Client: The target is a DUF1488 domain-containing protein from Roseovarius.

Target sequence: MIIRQFRFDDLRFSSDAEEHRAIAILTTDISTLCLMTSAKLQSDVPPASLAEALAEDALRQIRRMPEYRRQADAVQVAEDAPKEFQRAS

Starting minibinder sequence: MNDRFIIGFDPSEPEEEKRRIRRSMVKIFKKKGLLGKAEKIVKELRKYFGDRLKEFLDKLLEDLKEAAQ

The two are predicted to dock like this:
Amino acid sequence: MIIRQFRFDDLRFSSDAEEHRAIAILTTDISTLCLMTSAKLQSDVPPASLAEALAEDALRQIRRMPEYRRQADAVQVAEDAPKEFQRAS
Amino acid sequence: MNDRFIIGFDPSEPEEEKRRIRRSMVKIFKKKGLLGKAEKIVKELRKYFGDRLKEFLDKLLEDLKEAAQ
Repeated sequence: MIIRQFRFDDLRFSSDAEEHRAIAILTTDISTLCLMTSAKLQSDVPPASLAEALAEDALRQIRRMPEYRRQADAVQVAEDAPKEFQRAS
Repeated sequence: MNDRFIIGFDPSEPEEEKRRIRRSMVKIFKKKGLLGKAEKIVKELRKYFGDRLKEFLDKLLEDLKEAAQ
């Protein structure tokens, strides 16, 4: 499976947990994946760094799935895969 | 049939957060034209998550069915 795009919907920050949360929508060559992702980063983190952290969280969740955890290269990210934030609501 | 849907979240989330997640998922199902496949997709999610998310997935399926009428 090759992930070609990350989109992050409903991005929110929780000051209680110091945590960003978003719904990641992943477009792949064979499927659409929807994941609740989070990143424990300060509220003022640059958007590009936040997008990378949320994408890494999404990848970590996917690679732990029974279907993918047995093959190291089962989940790949396209070299130029964009990571985009959607507007809030 | 070929569209796989995968959902990840922490089951210890407060009920308010779980409701927000369900609303976002209903919007995604609408945008992707997947409301007619909701029962099949949620059944596959139940297989993956087992009992951990049973209550959430039951409520999600209710919300998806209501959106589909």

Consultant: Every structure and every effect on binding here is a computer prediction, not a measurement.

Client: In the first trial, binder E17 starts out salt-bridged to target R12, and binder I28 rests against target I25. Before I put E17->R + I28->V on the order sheet, tell me: is it predicted to hurt binding?

Consultant: Yes, predicted binding suffers, so the start remains the parent sequence. The variant has no reliable pose. Arginine probably repels target R12, though this trial cannot separate the two substitutions.

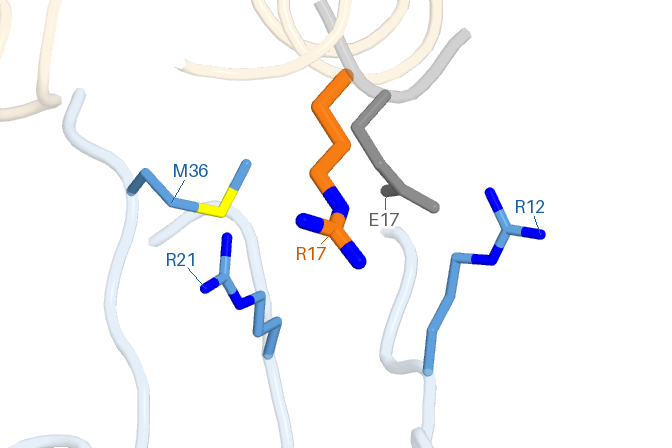
E17->R near target R12, R21 and M36, with the old side chain gray, the new one orange and target residues blue. Here and below, any dashes link polar atoms that lie close in one sampled model; only those that persist from model to model count as bonds in the text.

Client: Binder R4, on the strand, forms a salt bridge with target E67, while I28, on the binder's first helix, touches target I25. True or false: R4->M + I28->R strengthens predicted binding.

Consultant: False; predicted binding gets weaker, and the binder's placement is uncertain. Removing a charge pair could be responsible, as could pushing a charge against hydrophobic target I25.

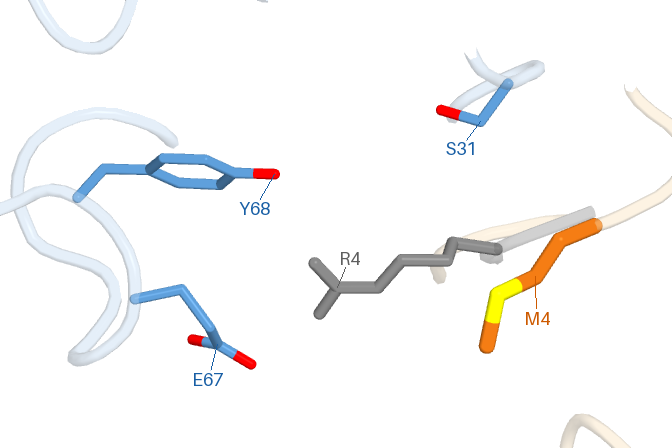
R4->M beside target S31, E67 and Y68.

Client: Quick sanity check on E17->K alone, replacing the binder's partner for target R12: gain, loss, or wash?

Consultant: A predicted loss. The new contacts are unclear, but lysine would bring a positive charge close to target R12 and R21, so repulsion is a reasonable inference.

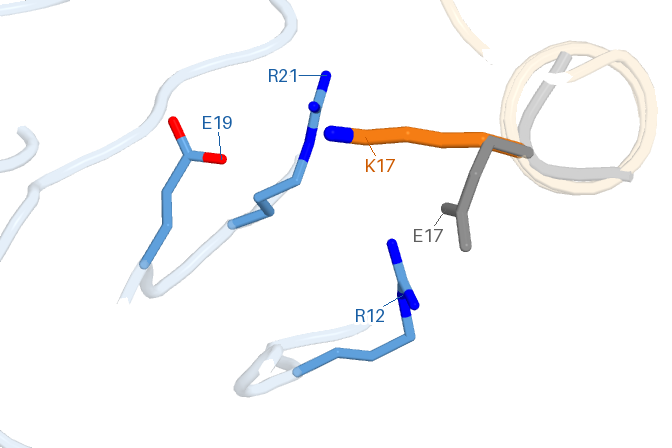
E17->K laid onto the parent's pose, near target R12, E19 and R21.

Client: Binder G8 makes a backbone hydrogen bond with target M36. Would G8->N be a gain or a loss for binding?

Consultant: Neither one, as modelled, and the parent sequence stays. No dependable pose emerges. Asparagine can offer the same backbone bond as glycine, which may explain the tolerance.

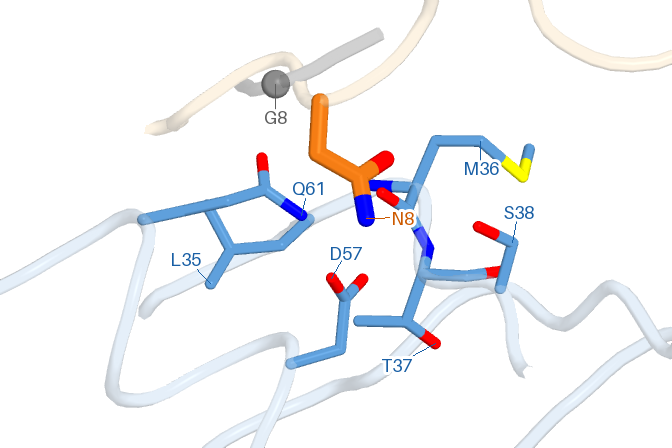
G8->N laid onto the parent's pose, near target L35, M36 and T37.

Client: State how E17->W, which trades the salt bridge to target R12 for a bulky, uncharged side chain, alters the interaction.

Consultant: It leaves the predicted interaction about the same, though the tryptophan cannot be placed with confidence. Set beside lysine, this suggests that avoiding positive charge here matters more than keeping the salt bridge.

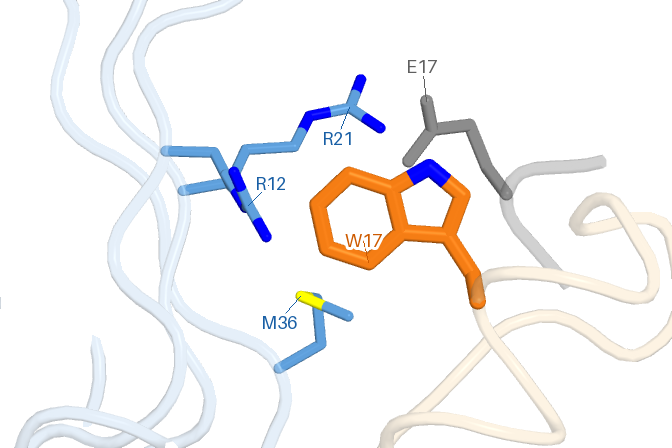
E17->W with target R12, R21 and M36.

Client: Binder I7 only grazes target C34, and its neighbor G8 bonds to the backbone of target M36. If I7->Y + G8->Y went into the binder, would the complex be more or less stable?

Consultant: Less stable, by prediction, with no clear docking arrangement. Adjacent aromatic rings may crowd the pairing of binder and target strands, but neither can be blamed individually.

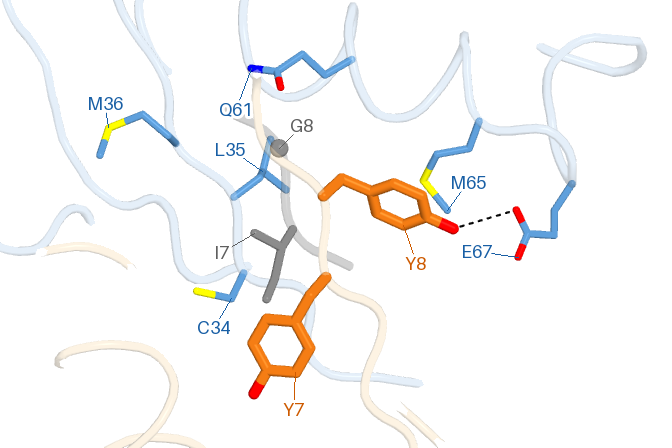
I7->Y + G8->Y near target C34, L35, M36 and M65.

Client: Binder R4 pairs with target E67, while binder R20 sits near the like charge of target R12. Before I order R4->A + R20->V, is it expected to hurt binding?

Consultant: Yes, computed binding suffers, and the new contacts are unresolved. Any relief from repulsion seems outweighed by losing what one or both arginines provide. Valine is also a poor helix former.

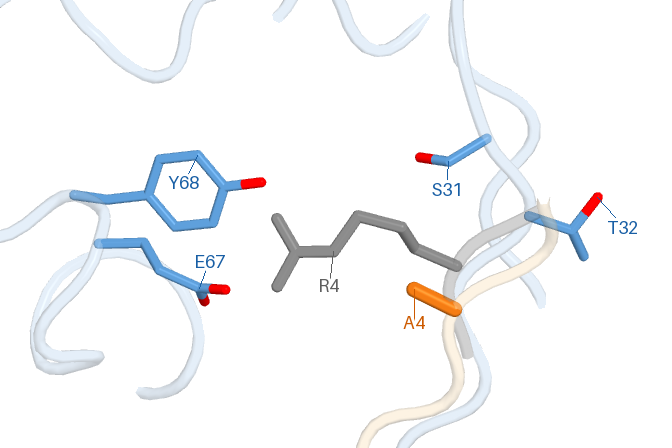
R4->A laid onto the parent's pose, near target S31, T32 and E67.

Client: Binder V42, in the second helix, has no lasting contact with the target. True or false: V42->I strengthens binding.

Consultant: False; predicted binding is essentially unchanged. Isoleucine also stays off the interface. Binder M25 now packs against target C34, without evident benefit, and the substitution is not kept.

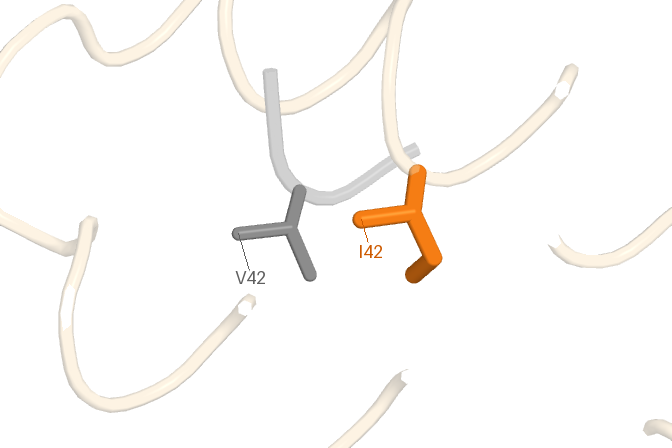
V42->I, with no target residue close enough to draw.

Client: Quick check on I7->E, where the binder's isoleucine just brushes target C34: gain, loss, or wash?

Consultant: Loss, in the prediction, and no trustworthy pose. That faint contact hardly explains it. Glutamate favors strands less than isoleucine does, so it may unsettle the binder's strand.

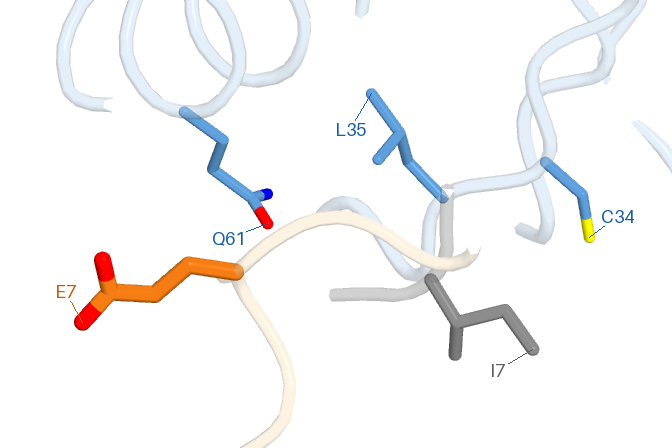
I7->E laid onto the parent's pose, near target C34, L35 and Q61.

Client: Binder F5, on the same strand, lies against target T32. Would F5->T be a gain or a loss?

Consultant: A predicted loss, with the binding geometry left uncertain. Threonine suits a strand, but probably cannot replace the broad hydrophobic surface of the ring.

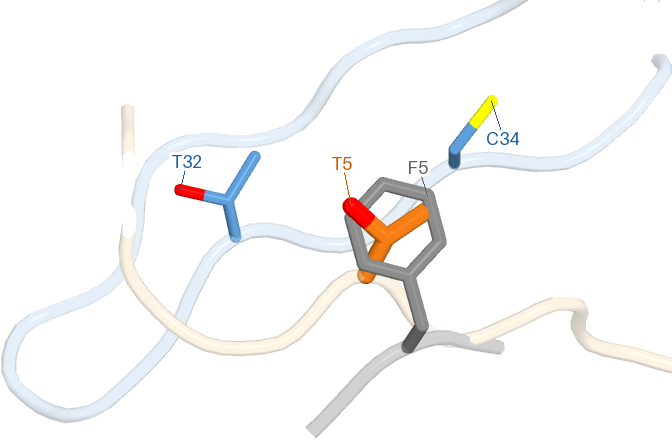
F5->T beside target T32 and C34.

Client: In the binder's first helix, I21 contacts target M36 and S24 contacts target I23. How does I21->V + S24->E alter the interaction?

Consultant: The modelled interaction is diminished, and no convincing pose results. Valine may leave a packing gap, or glutamate may sit badly near hydrophobic I23 and acidic D9 and D10 of the target. Their effects are not separable here.

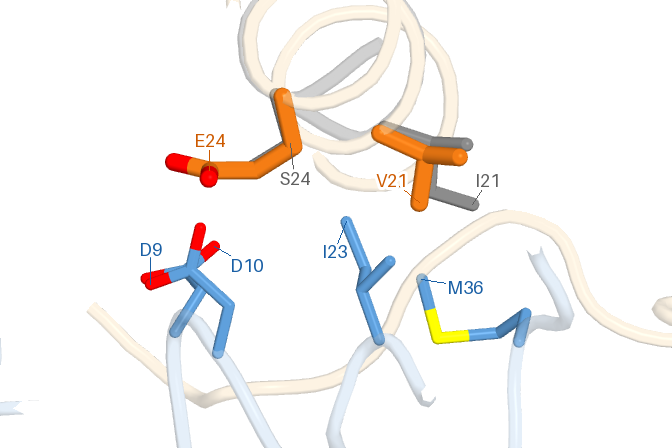
I21->V + S24->E laid onto the parent's pose, near target D9, D10, I23 and M36.

Client: Binder M1, in the N-terminal loop, makes no consistent target contact. With M1->S, would the complex be more or less stable?

Consultant: More stable, as predicted, and this becomes the parent sequence. Serine makes no consistent contact either. Binder M25 gains packing against target C34, but that also happens with V42->I to no advantage, so the contacts do not explain the improvement.

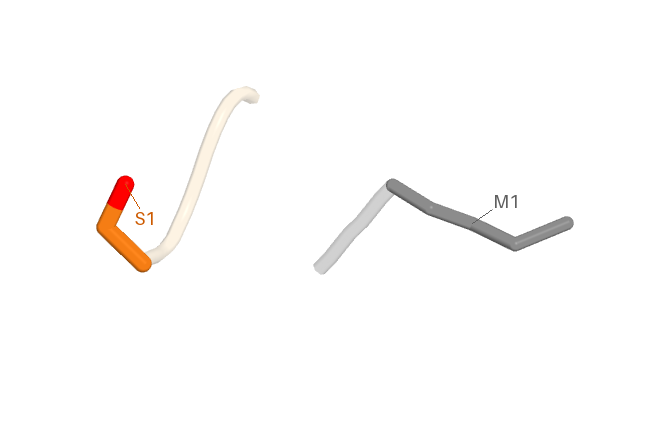
M1->S with the old binder laid onto the new pose and no target residue near enough to draw.

Client: In this parent sequence, binder R20 forms a salt bridge with target D10 and leans on target R12 despite their like charges. Before R20->E goes on the order sheet, does it hurt binding?

Consultant: Yes, predicted binding suffers badly, and the variant cannot be placed reliably. Glutamate might look like a partner for target R12, but it probably turns attraction to target D10 into repulsion. Both neighbors matter when choosing a charge.

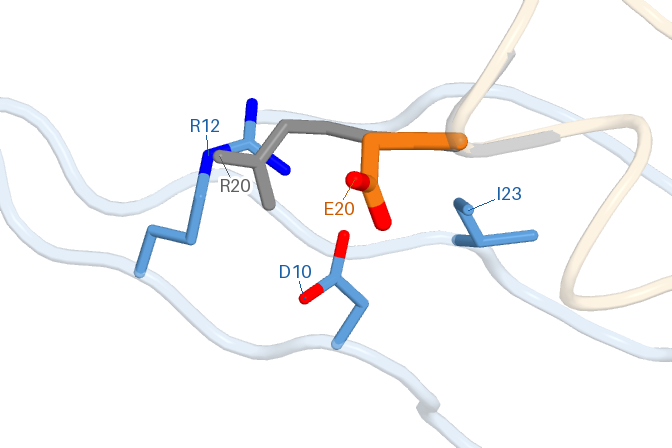
R20->E laid onto the parent's pose, near target D10, R12 and I23.

Client: Binder I21 now sits against target I23 and M36. True or false: I21->L strengthens binding.

Consultant: True, predicted binding improves greatly, and I21->L joins M1->S in the parent sequence. Leucine keeps those contacts and also reaches target C34. Elsewhere, binder F5 meets target C34, binder F9 packs against target M36, and binder G8 regains its backbone bond to that methionine. Leucine branches farther from the backbone than isoleucine or valine, which may fit this hydrophobic patch better and let the binder's strand settle.

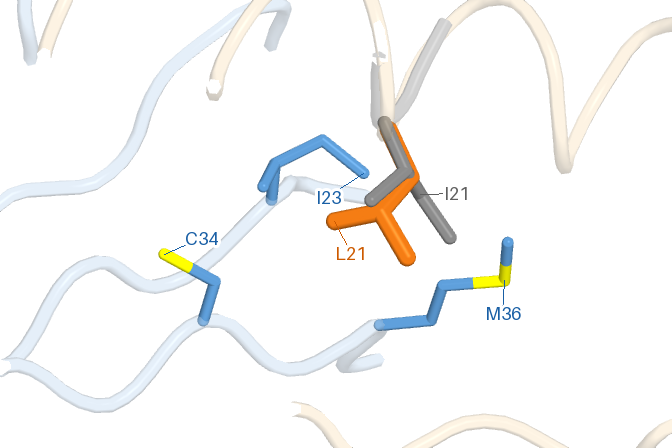
I21->L with target I23, C34 and M36.

Client: Binder R4 now touches target S31 and makes a backbone hydrogen bond with target T32. Sanity check on R4->H: gain, loss, or wash?

Consultant: A predicted wash, so arginine stays. Histidine makes the same contacts, which apparently depend little on having arginine's charge or length.

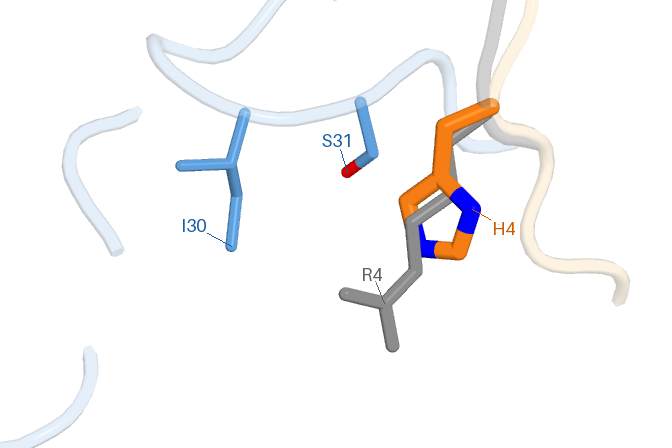
R4->H beside target I30 and S31.

Client: In the current parent sequence, binder E17 bridges to target R12 and lies against target R21 and M36. Would E17->K be a gain or a loss here?

Consultant: A large predicted loss. Lysine retains only the contact with target M36, and binder E13 also loses its salt bridge to target R21. As before, a positive charge seems unwelcome beside these target arginines.

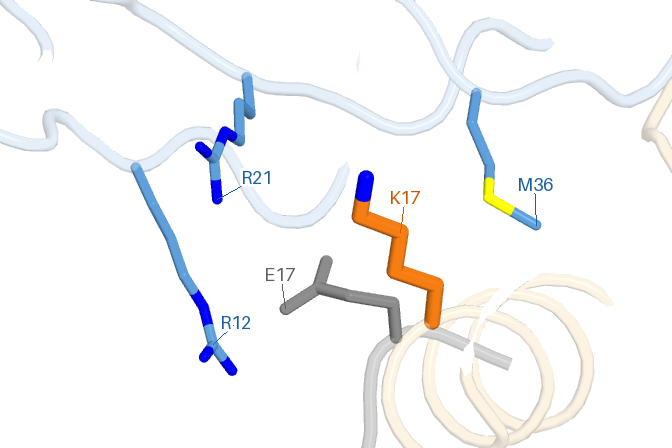
E17->K among target R12, R21 and M36.

Client: Binder F9, in the loop after the strand, rests on target M36, and binder I28 on target I25. State how F9->L + I28->V alters the interaction.

Consultant: The computed interaction is enhanced, and both enter the parent sequence. Binder V28 still touches target I25, and binder K32 gains a hydrogen bond to target T32. However, binder L9 only skims target M36, which also loses its backbone bond to binder G8 and its packing with binder L21. Smaller side chains may let the helix shift favorably, but these mixed changes give no clear explanation, and neither substitution earns sole credit.

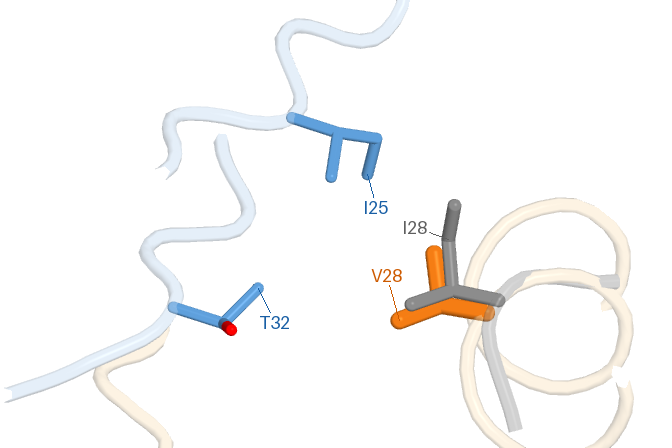
I28->V near target I25 and T32.

Client: Binder R4 still contacts target S31 and the backbone of target T32. If R4->K went in, would the complex be more or less stable?

Consultant: About equally stable in the prediction, so it is not carried forward. Lysine preserves those contacts, as histidine does, suggesting that the backbone does much of the work here.

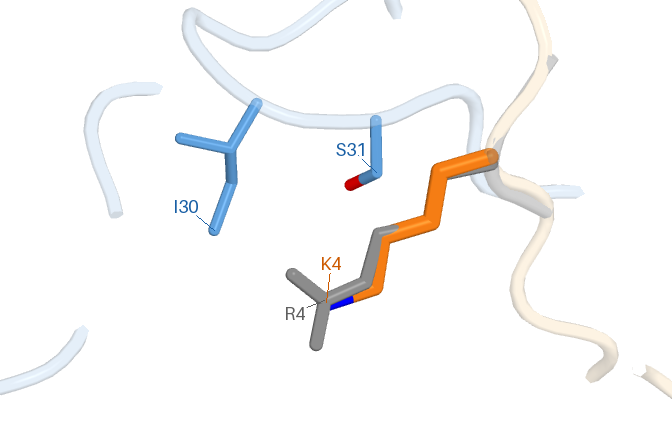
R4->K beside target I30 and S31.

Client: Binder K31, on the first helix, lies near the like charge of target R7. Before I order K31->I, does it hurt binding?

Consultant: No, it is predicted to be essentially neutral, and lysine stays. Isoleucine makes no persistent target contact, and binder E13 loses its salt bridge to target R21. Either the repulsion is minor, or its removal may be offset by that loss.

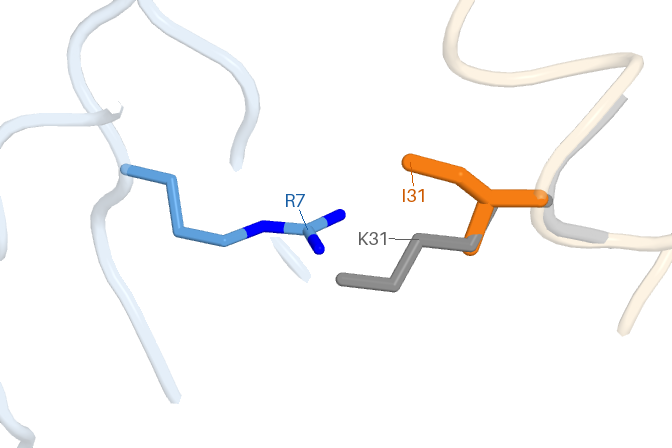
K31->I near target R7.

Client: Which variant ranks best overall?

Consultant: The one carrying M1->S + F9->L + I21->L + I28->V, which is predicted to bind far better than the start and has a confidently modelled interface.

Its sequence: SNDRFIIGLDPSEPEEEKRRLRRSMVKVFKKKGLLGKAEKIVKELRKYFGDRLKEFLDKLLEDLKEAAQ

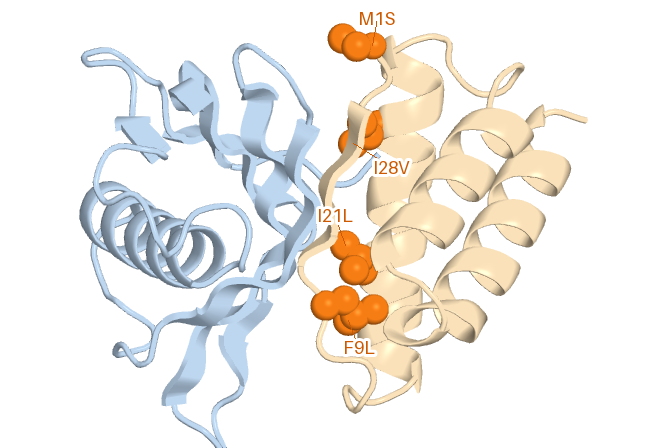
The whole final complex, with the target pale blue, the binder pale orange and side chains that differ from the start as orange spheres.

Client: So what does this target want from a binder?

Consultant: The predictions favor a binder strand, positions 4 to 8, that pairs its backbone with target T32 and C34. It carries hydrophobic side chains: F5 against those same target residues, and I6 against target L33 and M65. Binder position 4 accepts arginine, histidine or lysine.

On the binder's first helix, they favor aliphatic packing, above all leucine at 21 against target I23 and C34, alongside M25 on target C34 and V28 on target I25. Polar contacts surround this patch. Binder E13 pairs with target R21, binder R20 with target D10, and binder S24 and K27 with target D9, while binder K32 and Y48 hydrogen-bond to target T32 and E67, respectively. Most of these polar positions are never varied alone.

The predictions argue most strongly against positive charge at binder position 17 and glutamate at 20, and also against threonine at 5 and glutamate at 7. Tyrosines at 7 and 8, glutamate at 24 and arginine at 28 look unfavorable too, but that evidence comes only from paired substitutions.